Researcher: A phenylalanine at the end of a helix, with charged residues nearby, marks this site on RuvC, the bacterial crossover junction endodeoxyribonuclease.

The target is: MIVAGIDPGLQNTGLAIVKKMDQSVELVQYHLVKNKQSDSFDARLKTIYDQIFDFFRSFRPDVVALEEVFYAKNAQVALKMGHARGVAILAAANSGIPVVEYSPREIKLSVTGNGNASKYQVQQMILKILGITEIPETFDITDAMAAAYCHSQRAKT

The starting minibinder, 63 residues long, is: PNYREERLANPERRALAQRLFELRQKYKGSPKIPRLVKLTDDYNDGKLSPEEVQRRIKALLAQ

Co-folded model of the target and the binder:
Amino acid sequence: MIVAGIDPGLQNTGLAIVKKMDQSVELVQYHLVKNKQSDSFDARLKTIYDQIFDFFRSFRPDVVALEEVFYAKNAQVALKMGHARGVAILAAANSGIPVVEYSPREIKLSVTGNGNASKYQVQQMILKILGITEIPETFDITDAMAAAYCHSQRAKT
Amino acid sequence: PNYREERLANPERRALAQRLFELRQKYKGSPKIPRLVKLTDDYNDGKLSPEEVQRRIKALLAQ
């Protein structure tokens, strides 16, 4: 089973692909979609869509895992998150790939055994689980890996 | 058979899939894109060996 994870963000979007095997999970690939602040809003959304769609063309996952958007305290933050997330979901839909969602607690629990783990604890544990020695540029990449890993552990056998 | 899963299990084959992805980003808007897309699809469908893909990349970039 090949699982994609996406951590959507207008400035940075994390992408990861993992392969679930009988007794382990292996990292296939990851990518960071970076936008320039000088780019227009529509150009940034198009870049996110295009790079996710092209990434899925190369790696053809069976399913995309996303973190649930549970609550946003600021309406402007919620809108920005929603735009990037909507574009990511559209890219998956146009690639013919189903989307599943997990709560932050479910993801943290799956990676660390602690549903209240910090982002740093999740990052360190997912790197250890996947055997990655080089720390990625941002939390966006490891958050995407964690979402994909979560589905790989929670999918029915 | 599990052709997709077998292809992605091999590090060299994964690296080639990643290279094709990066080329499509680099040459976005170029007349090379339709060929890069077809090459990617043919590789993913098992129609081309890794060596054949590399030769076609080299030829495409030389134009």

Modeller: That is the target's Phe59, which the binder meets through Leu8 and Ala17. Every structure and change in binding discussed here is a computed prediction, not an observation.

Researcher: Call the best design so far the baseline. The first trial puts glutamine in place of Thr40, on the binder's second helix against target Arg57. What happens?

Modeller: The calculation is indifferent, so threonine stays. Glutamine keeps the Arg57 contact and hydrogen-bonds to target Ser58, with no evident benefit.

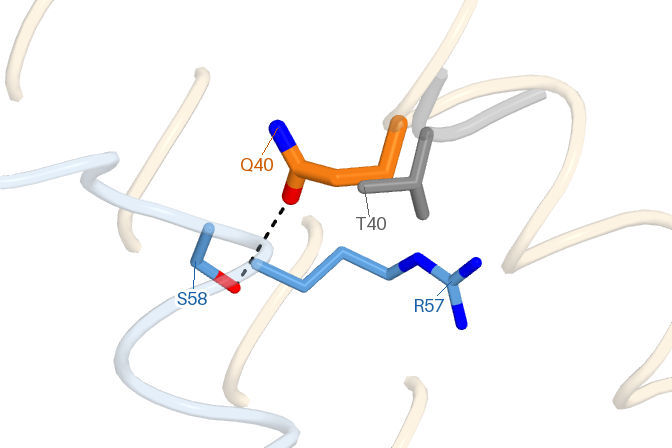
Glutamine (orange) in place of Thr40 (gray), with target Arg57 and Ser58 (blue). Only one of the repeated predictions is pictured each time, with dashes for its possible hydrogen bonds; the text goes by what most predictions agree on, which may be fewer bonds.

Researcher: What about methionine in place of Arg7, glutamate in place of Leu8 and arginine in place of Gln25?

Modeller: In the binder's opening loop, Arg7 grazes target Ser58, and Leu8 rests on target Ile2, Val28 and Phe59. Gln25, on the first helix, hydrogen-bonds to target Asp54. The set is disfavored, with no reliable pose. Placing a charge against that hydrophobic patch may contribute.

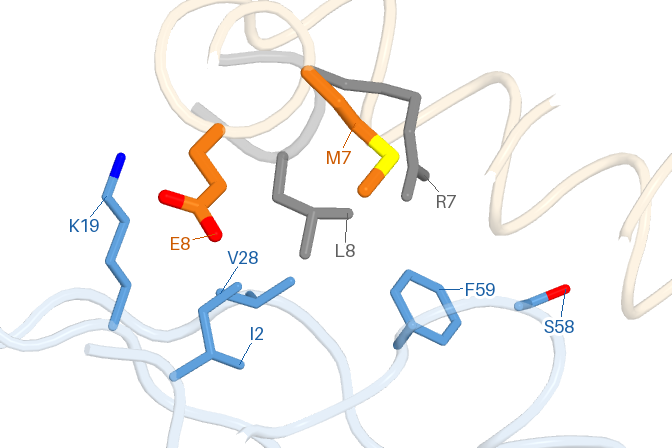
Glutamate in place of Leu8 and methionine in place of Arg7, with target Ile2, Val28 and Phe59.

Researcher: And tryptophan in place of Arg7, glutamine in place of Thr40 and glutamate in place of Asn44?

Modeller: The first two adjoin target Ser58 and Arg57 respectively, while Asn44, on the second helix, hydrogen-bonds to Arg57's backbone. The calculation strongly disfavors this trial and cannot place the binder confidently. Glutamate's inability to donate that hydrogen bond is one possible cause.

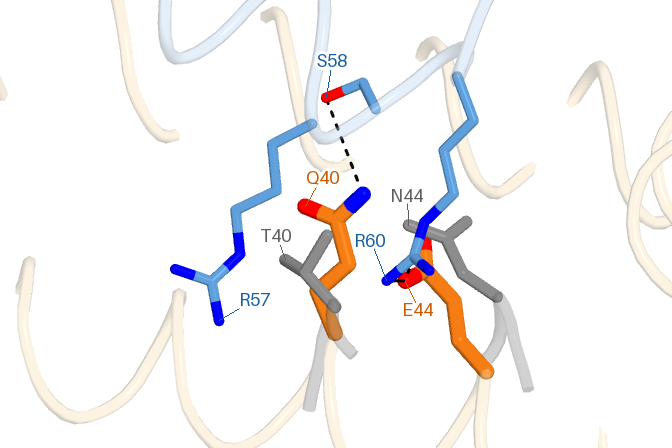
Glutamate in place of Asn44 and glutamine in place of Thr40, with target Arg57, Ser58 and Arg60.

Researcher: How about lysine in place of Ala9, glutamine in place of Arg14 and lysine in place of Gln25?

Modeller: Ala9 brushes target Lys19, Arg14 forms a salt bridge with target Glu26, and Gln25 bonds to target Asp54. These edits are heavily disfavored. No dependable pose emerges, though glutamine's lack of charge could matter beside Glu26.

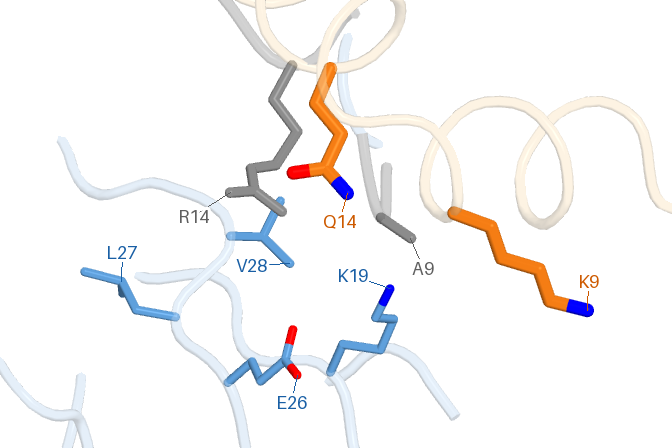
Glutamine in place of Arg14 and lysine in place of Ala9, with target Lys19 and Glu26.

Researcher: What does alanine in place of Leu8 do at the target's Ile2, Val28 and Phe59 patch?

Modeller: It is neither favored nor disfavored, and the baseline stands. Alanine touches target Ile2 and Lys19, so leucine's bulk appears dispensable.

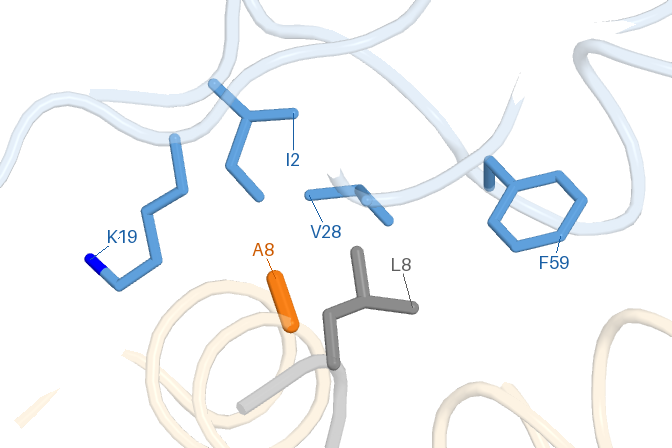
Alanine in place of Leu8, with target Ile2, Lys19, Val28 and Phe59.

Researcher: And leucine in place of Ala17, where the first helix meets target Phe59?

Modeller: The calculation favors it, and it enters the baseline. Leucine lies against target Ser58 as well as Phe59, and both it and binder Asn44 gain backbone hydrogen bonds with Ser58. The larger hydrophobic side chain probably fills space that alanine leaves empty.

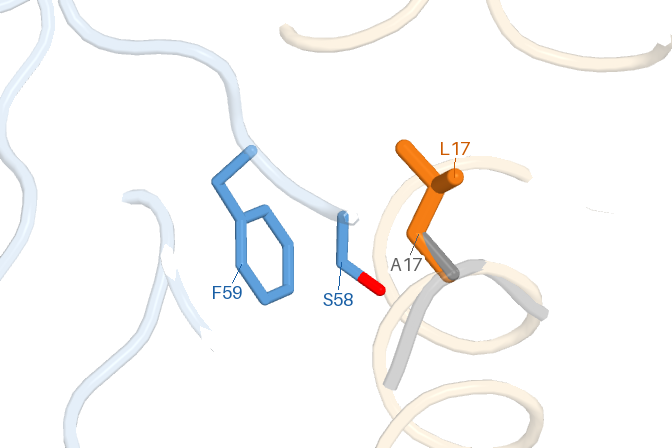
Leucine in place of Ala17, with target Ser58 and Phe59.

Researcher: Further along that helix, what about methionine in place of Arg24, which hydrogen-bonds to target Ser58 and the backbone of Asp54?

Modeller: This edit is strongly favored and carried forward. Methionine nestles against target Asp54 and Arg57. Elsewhere, binder Arg7 gains a backbone hydrogen bond with target Lys19, and binder Arg4 loses its salt bridge to target Asp62. A neutral, flexible chain likely suits Arg57 better than another positive charge.

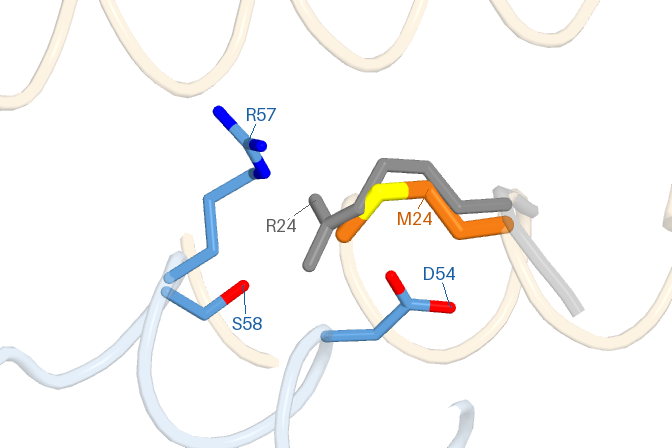
Methionine in place of Arg24, with target Asp54, Arg57 and Ser58.

Researcher: What of tyrosine in place of Asn44, which now bonds to the target backbone at Arg57 and Ser58?

Modeller: It is disfavored by a wide margin, leaving the pose uncertain. The ring presumably cannot reproduce the small amide's bonding geometry.

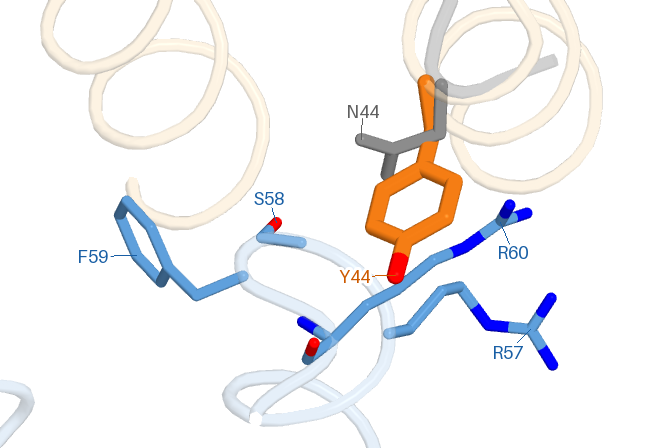
Tyrosine in place of Asn44, overlaid on the earlier pose, with target Arg57, Ser58 and Arg60.

Researcher: Consider aspartate in place of Glu6, methionine in place of Arg14 and methionine in place of Gln25.

Modeller: The originals pair with target Lys19, Glu26 and Asp54 respectively. The calculation strongly disfavors the combination. Both methionines make packing contacts, but the salt bridges to Lys19 and Glu26 and the hydrogen bond to Asp54 vanish, which probably outweighs them.

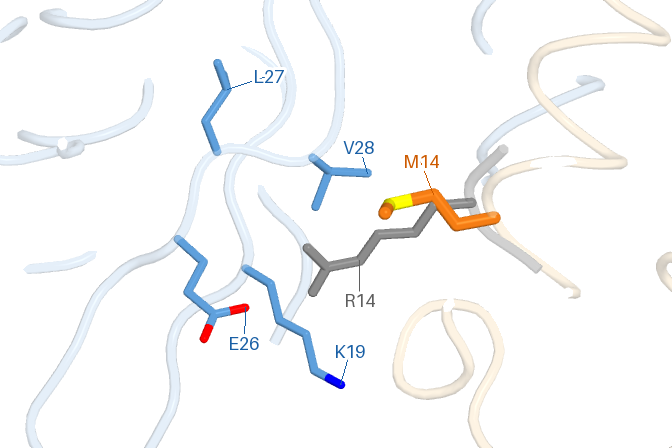
Methionine in place of Arg14, with target Glu26 and Val28.

Researcher: And phenylalanine in place of Leu8, glutamine in place of Leu17 and tyrosine in place of Phe21?

Modeller: Both leucines touch target Phe59, and Phe21, on the first helix, sits against target His31, Asp54 and Phe55. This trial is heavily disfavored and yields no trustworthy pose. Added bulk and polarity may disrupt the hydrophobic centre, but no edit is isolated.

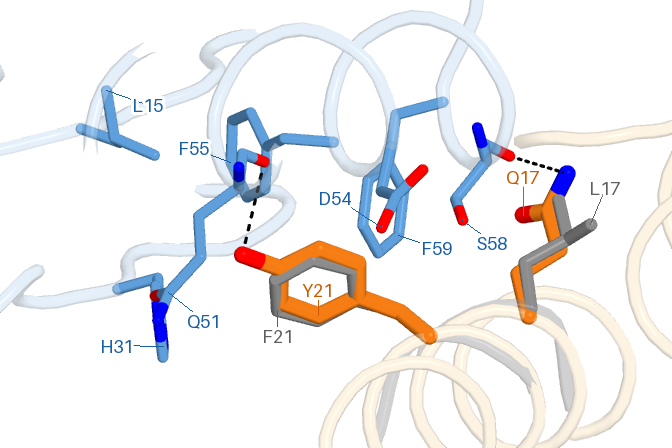
Tyrosine in place of Phe21 and glutamine in place of Leu17, with target His31, Phe55 and Phe59.

Researcher: What about alanine in place of Arg7?

Modeller: In this baseline, Arg7 has backbone hydrogen bonds with target Lys19 and Arg60, plus a salt bridge to target Asp62. The edit is disfavored. Alanine makes no lasting contact, and binder Arg4 takes over Arg60 and Asp62, apparently without fully compensating.

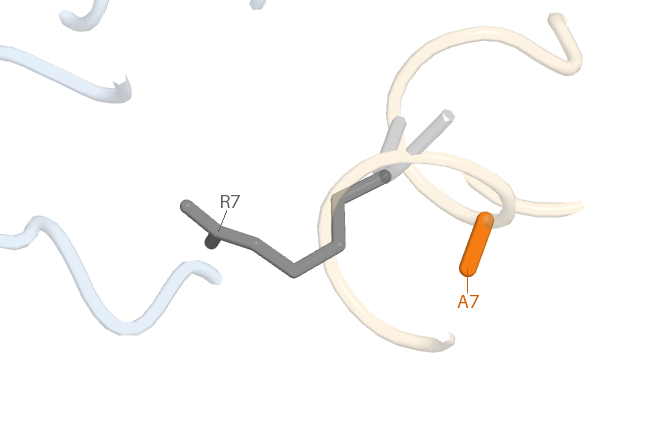
Alanine in place of Arg7, with the old binder overlaid on the new pose.

Researcher: Take leucine in place of Glu6, phenylalanine in place of Leu17 and phenylalanine in place of Gln18.

Modeller: Glu6 pairs with target Lys19, Leu17 covers target Ser58 and Phe59, and Gln18 hydrogen-bonds to target Gln29. Together the edits are strongly disfavored. Binder Phe18 reaches Phe59, but Phe17 only skims it, and loop positions 6 and 7 lose their polar contacts, plausibly a poor trade.

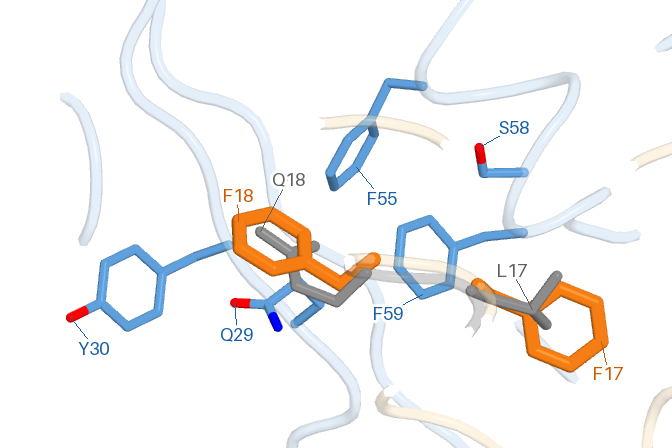
Phenylalanines in place of Gln18 and Leu17, with target Gln29, Ser58 and Phe59.

Researcher: How about valine in place of Arg14, histidine in place of Gln18 and tyrosine in place of Phe21?

Modeller: Their target partners include Glu26, Gln29 and His31 respectively. The calculation disfavors this sharply. Tyrosine adds hydrogen bonds to target His31 and the Gln51 backbone, but losing the Glu26 salt bridge and binder Leu17's hold on target Ser58 may cost more.

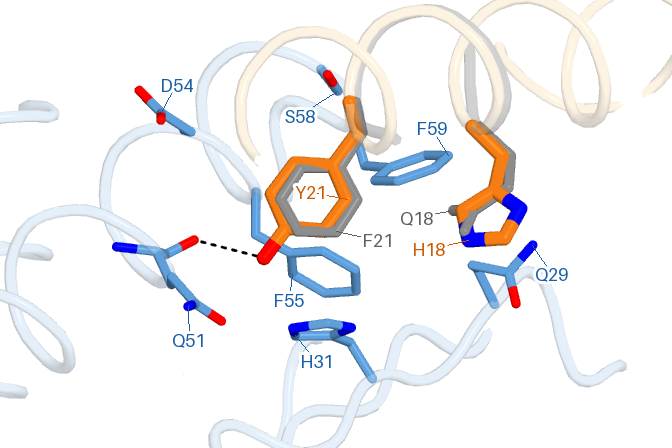
Tyrosine in place of Phe21 and histidine in place of Gln18, with target Gln29, His31 and Gln51.

Researcher: And alanine in place of Leu17, histidine in place of Met24 and aspartate in place of Val37?

Modeller: Leu17 meets target Ser58 and Phe59, Met24 meets target Asp54 and Arg57, and Val37, on the second helix, also touches Arg57. The set is disfavored. Histidine hydrogen-bonds to Asp54 and aspartate pairs with Arg57, yet undoing the favored leucine edit likely hurts.

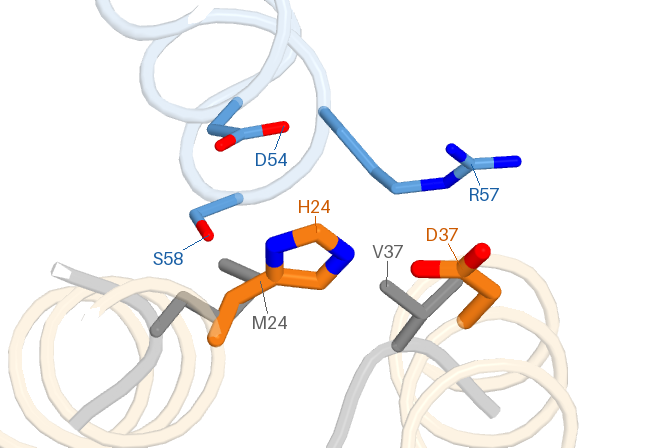
Histidine in place of Met24 and aspartate in place of Val37, with target Asp54 and Arg57.

Researcher: What about arginine in place of Lys28, a loop residue salt-bridged to target Asp50?

Modeller: The calculation disfavors it. Arginine still touches Asp50, but its salt bridge moves to target Asp54, perhaps a less useful pairing by itself.

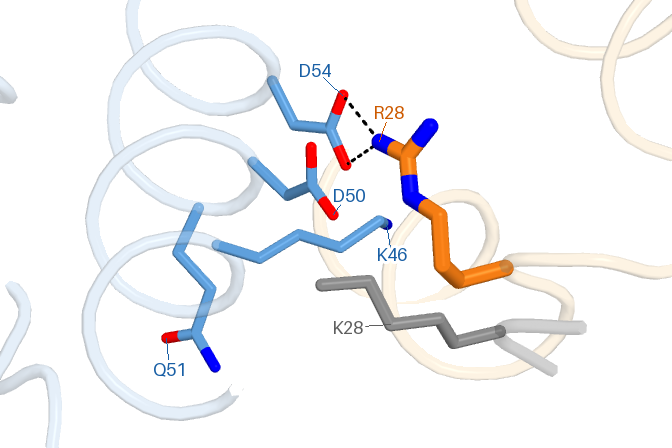
Arginine in place of Lys28, with target Asp50 and Asp54.

Researcher: And lysine in place of Leu17, against target Ser58 and Phe59?

Modeller: That is disfavored too. The contacts persist, so they don't explain it; partly burying a charge might.

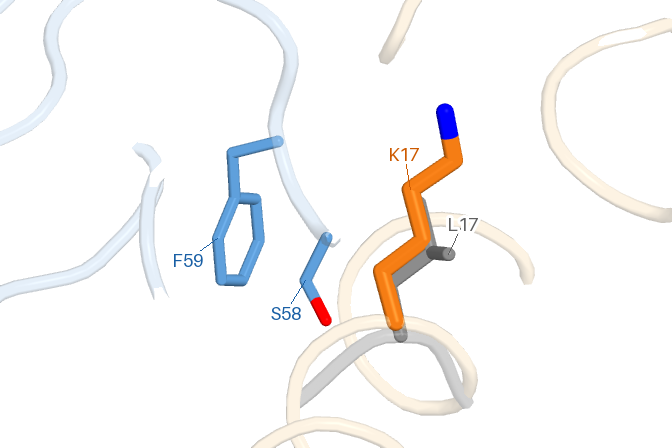
Lysine in place of Leu17, with target Ser58 and Phe59.

Researcher: What of phenylalanine in place of Asn44, the partner of the target backbone at Arg57 and Ser58?

Modeller: It is strongly disfavored, with no convincing pose. As with tyrosine, a bulky ring seems unable to stand in for the amide.

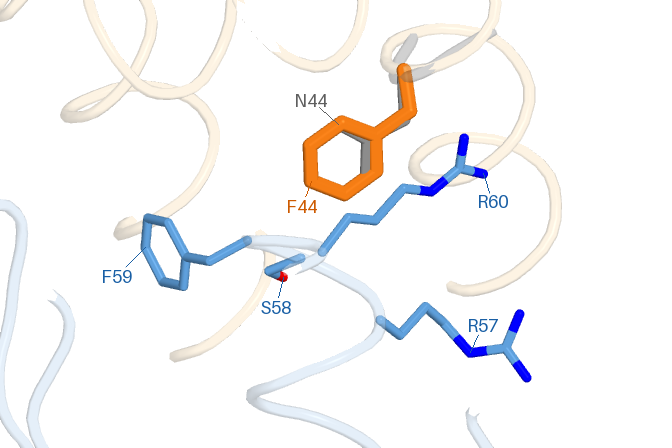
Phenylalanine in place of Asn44, overlaid on the earlier pose, with target Arg57, Ser58 and Arg60.

Researcher: How about threonine in place of Asn10, arginine in place of Lys28 and tyrosine in place of Val37?

Modeller: Asn10, in a loop, has no stable target contact, Lys28 pairs with target Asp50, and Val37 touches target Arg57. The calculation favors the trio, which becomes the baseline. Threonine remains unengaged, arginine bridges both target Asp50 and Asp54, and tyrosine lies against target Phe53 and Arg57 while hydrogen-bonding to Asp54. Since arginine alone is disfavored, tyrosine plausibly contributes, but no variant isolates it.

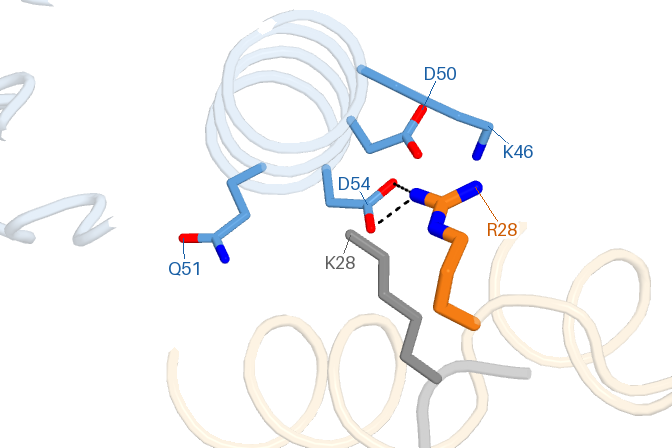
Arginine in place of Lys28, with target Lys46, Asp50, Gln51 and Asp54.

Researcher: Which design is best overall?

Modeller: This one, strongly favored over the start, carrying Thr10, Leu17, Met24, Arg28 and Tyr37: PNYREERLATPERRALLQRLFELMQKYRGSPKIPRLYKLTDDYNDGKLSPEEVQRRIKALLAQ

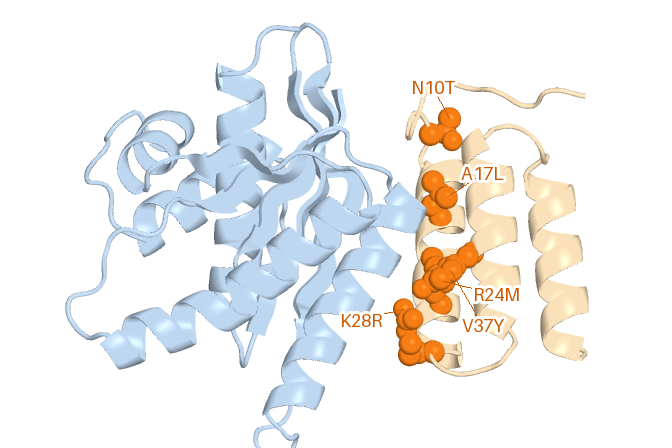
The final complex, target pale blue and binder pale orange, with side chains that differ from the start as orange spheres.

Researcher: So what does this target want from a binder?

Modeller: The predictions favor a hydrophobic centre with polar anchors. Single edits support binder leucine at 17 against target Phe59, methionine at 24 beside target Asp54, asparagine at 44 on the target backbone, and arginine at 7 near target Asp62.

Combined edits suggest keeping binder Phe21 against target Phe55, and binder Glu6 and Arg14 opposite target Lys19 and Glu26. Binder Arg28 and Tyr37 are supported only as part of their trio. Binder Asp41 and Asp45 also pair with target arginines, but are untested.

The predictions disfavor aromatic rings at binder position 44, lysine at 17, and combinations that trade the flanking salt bridges for hydrophobic packing. Extra hydrogen bonds alone do not ensure better predicted binding.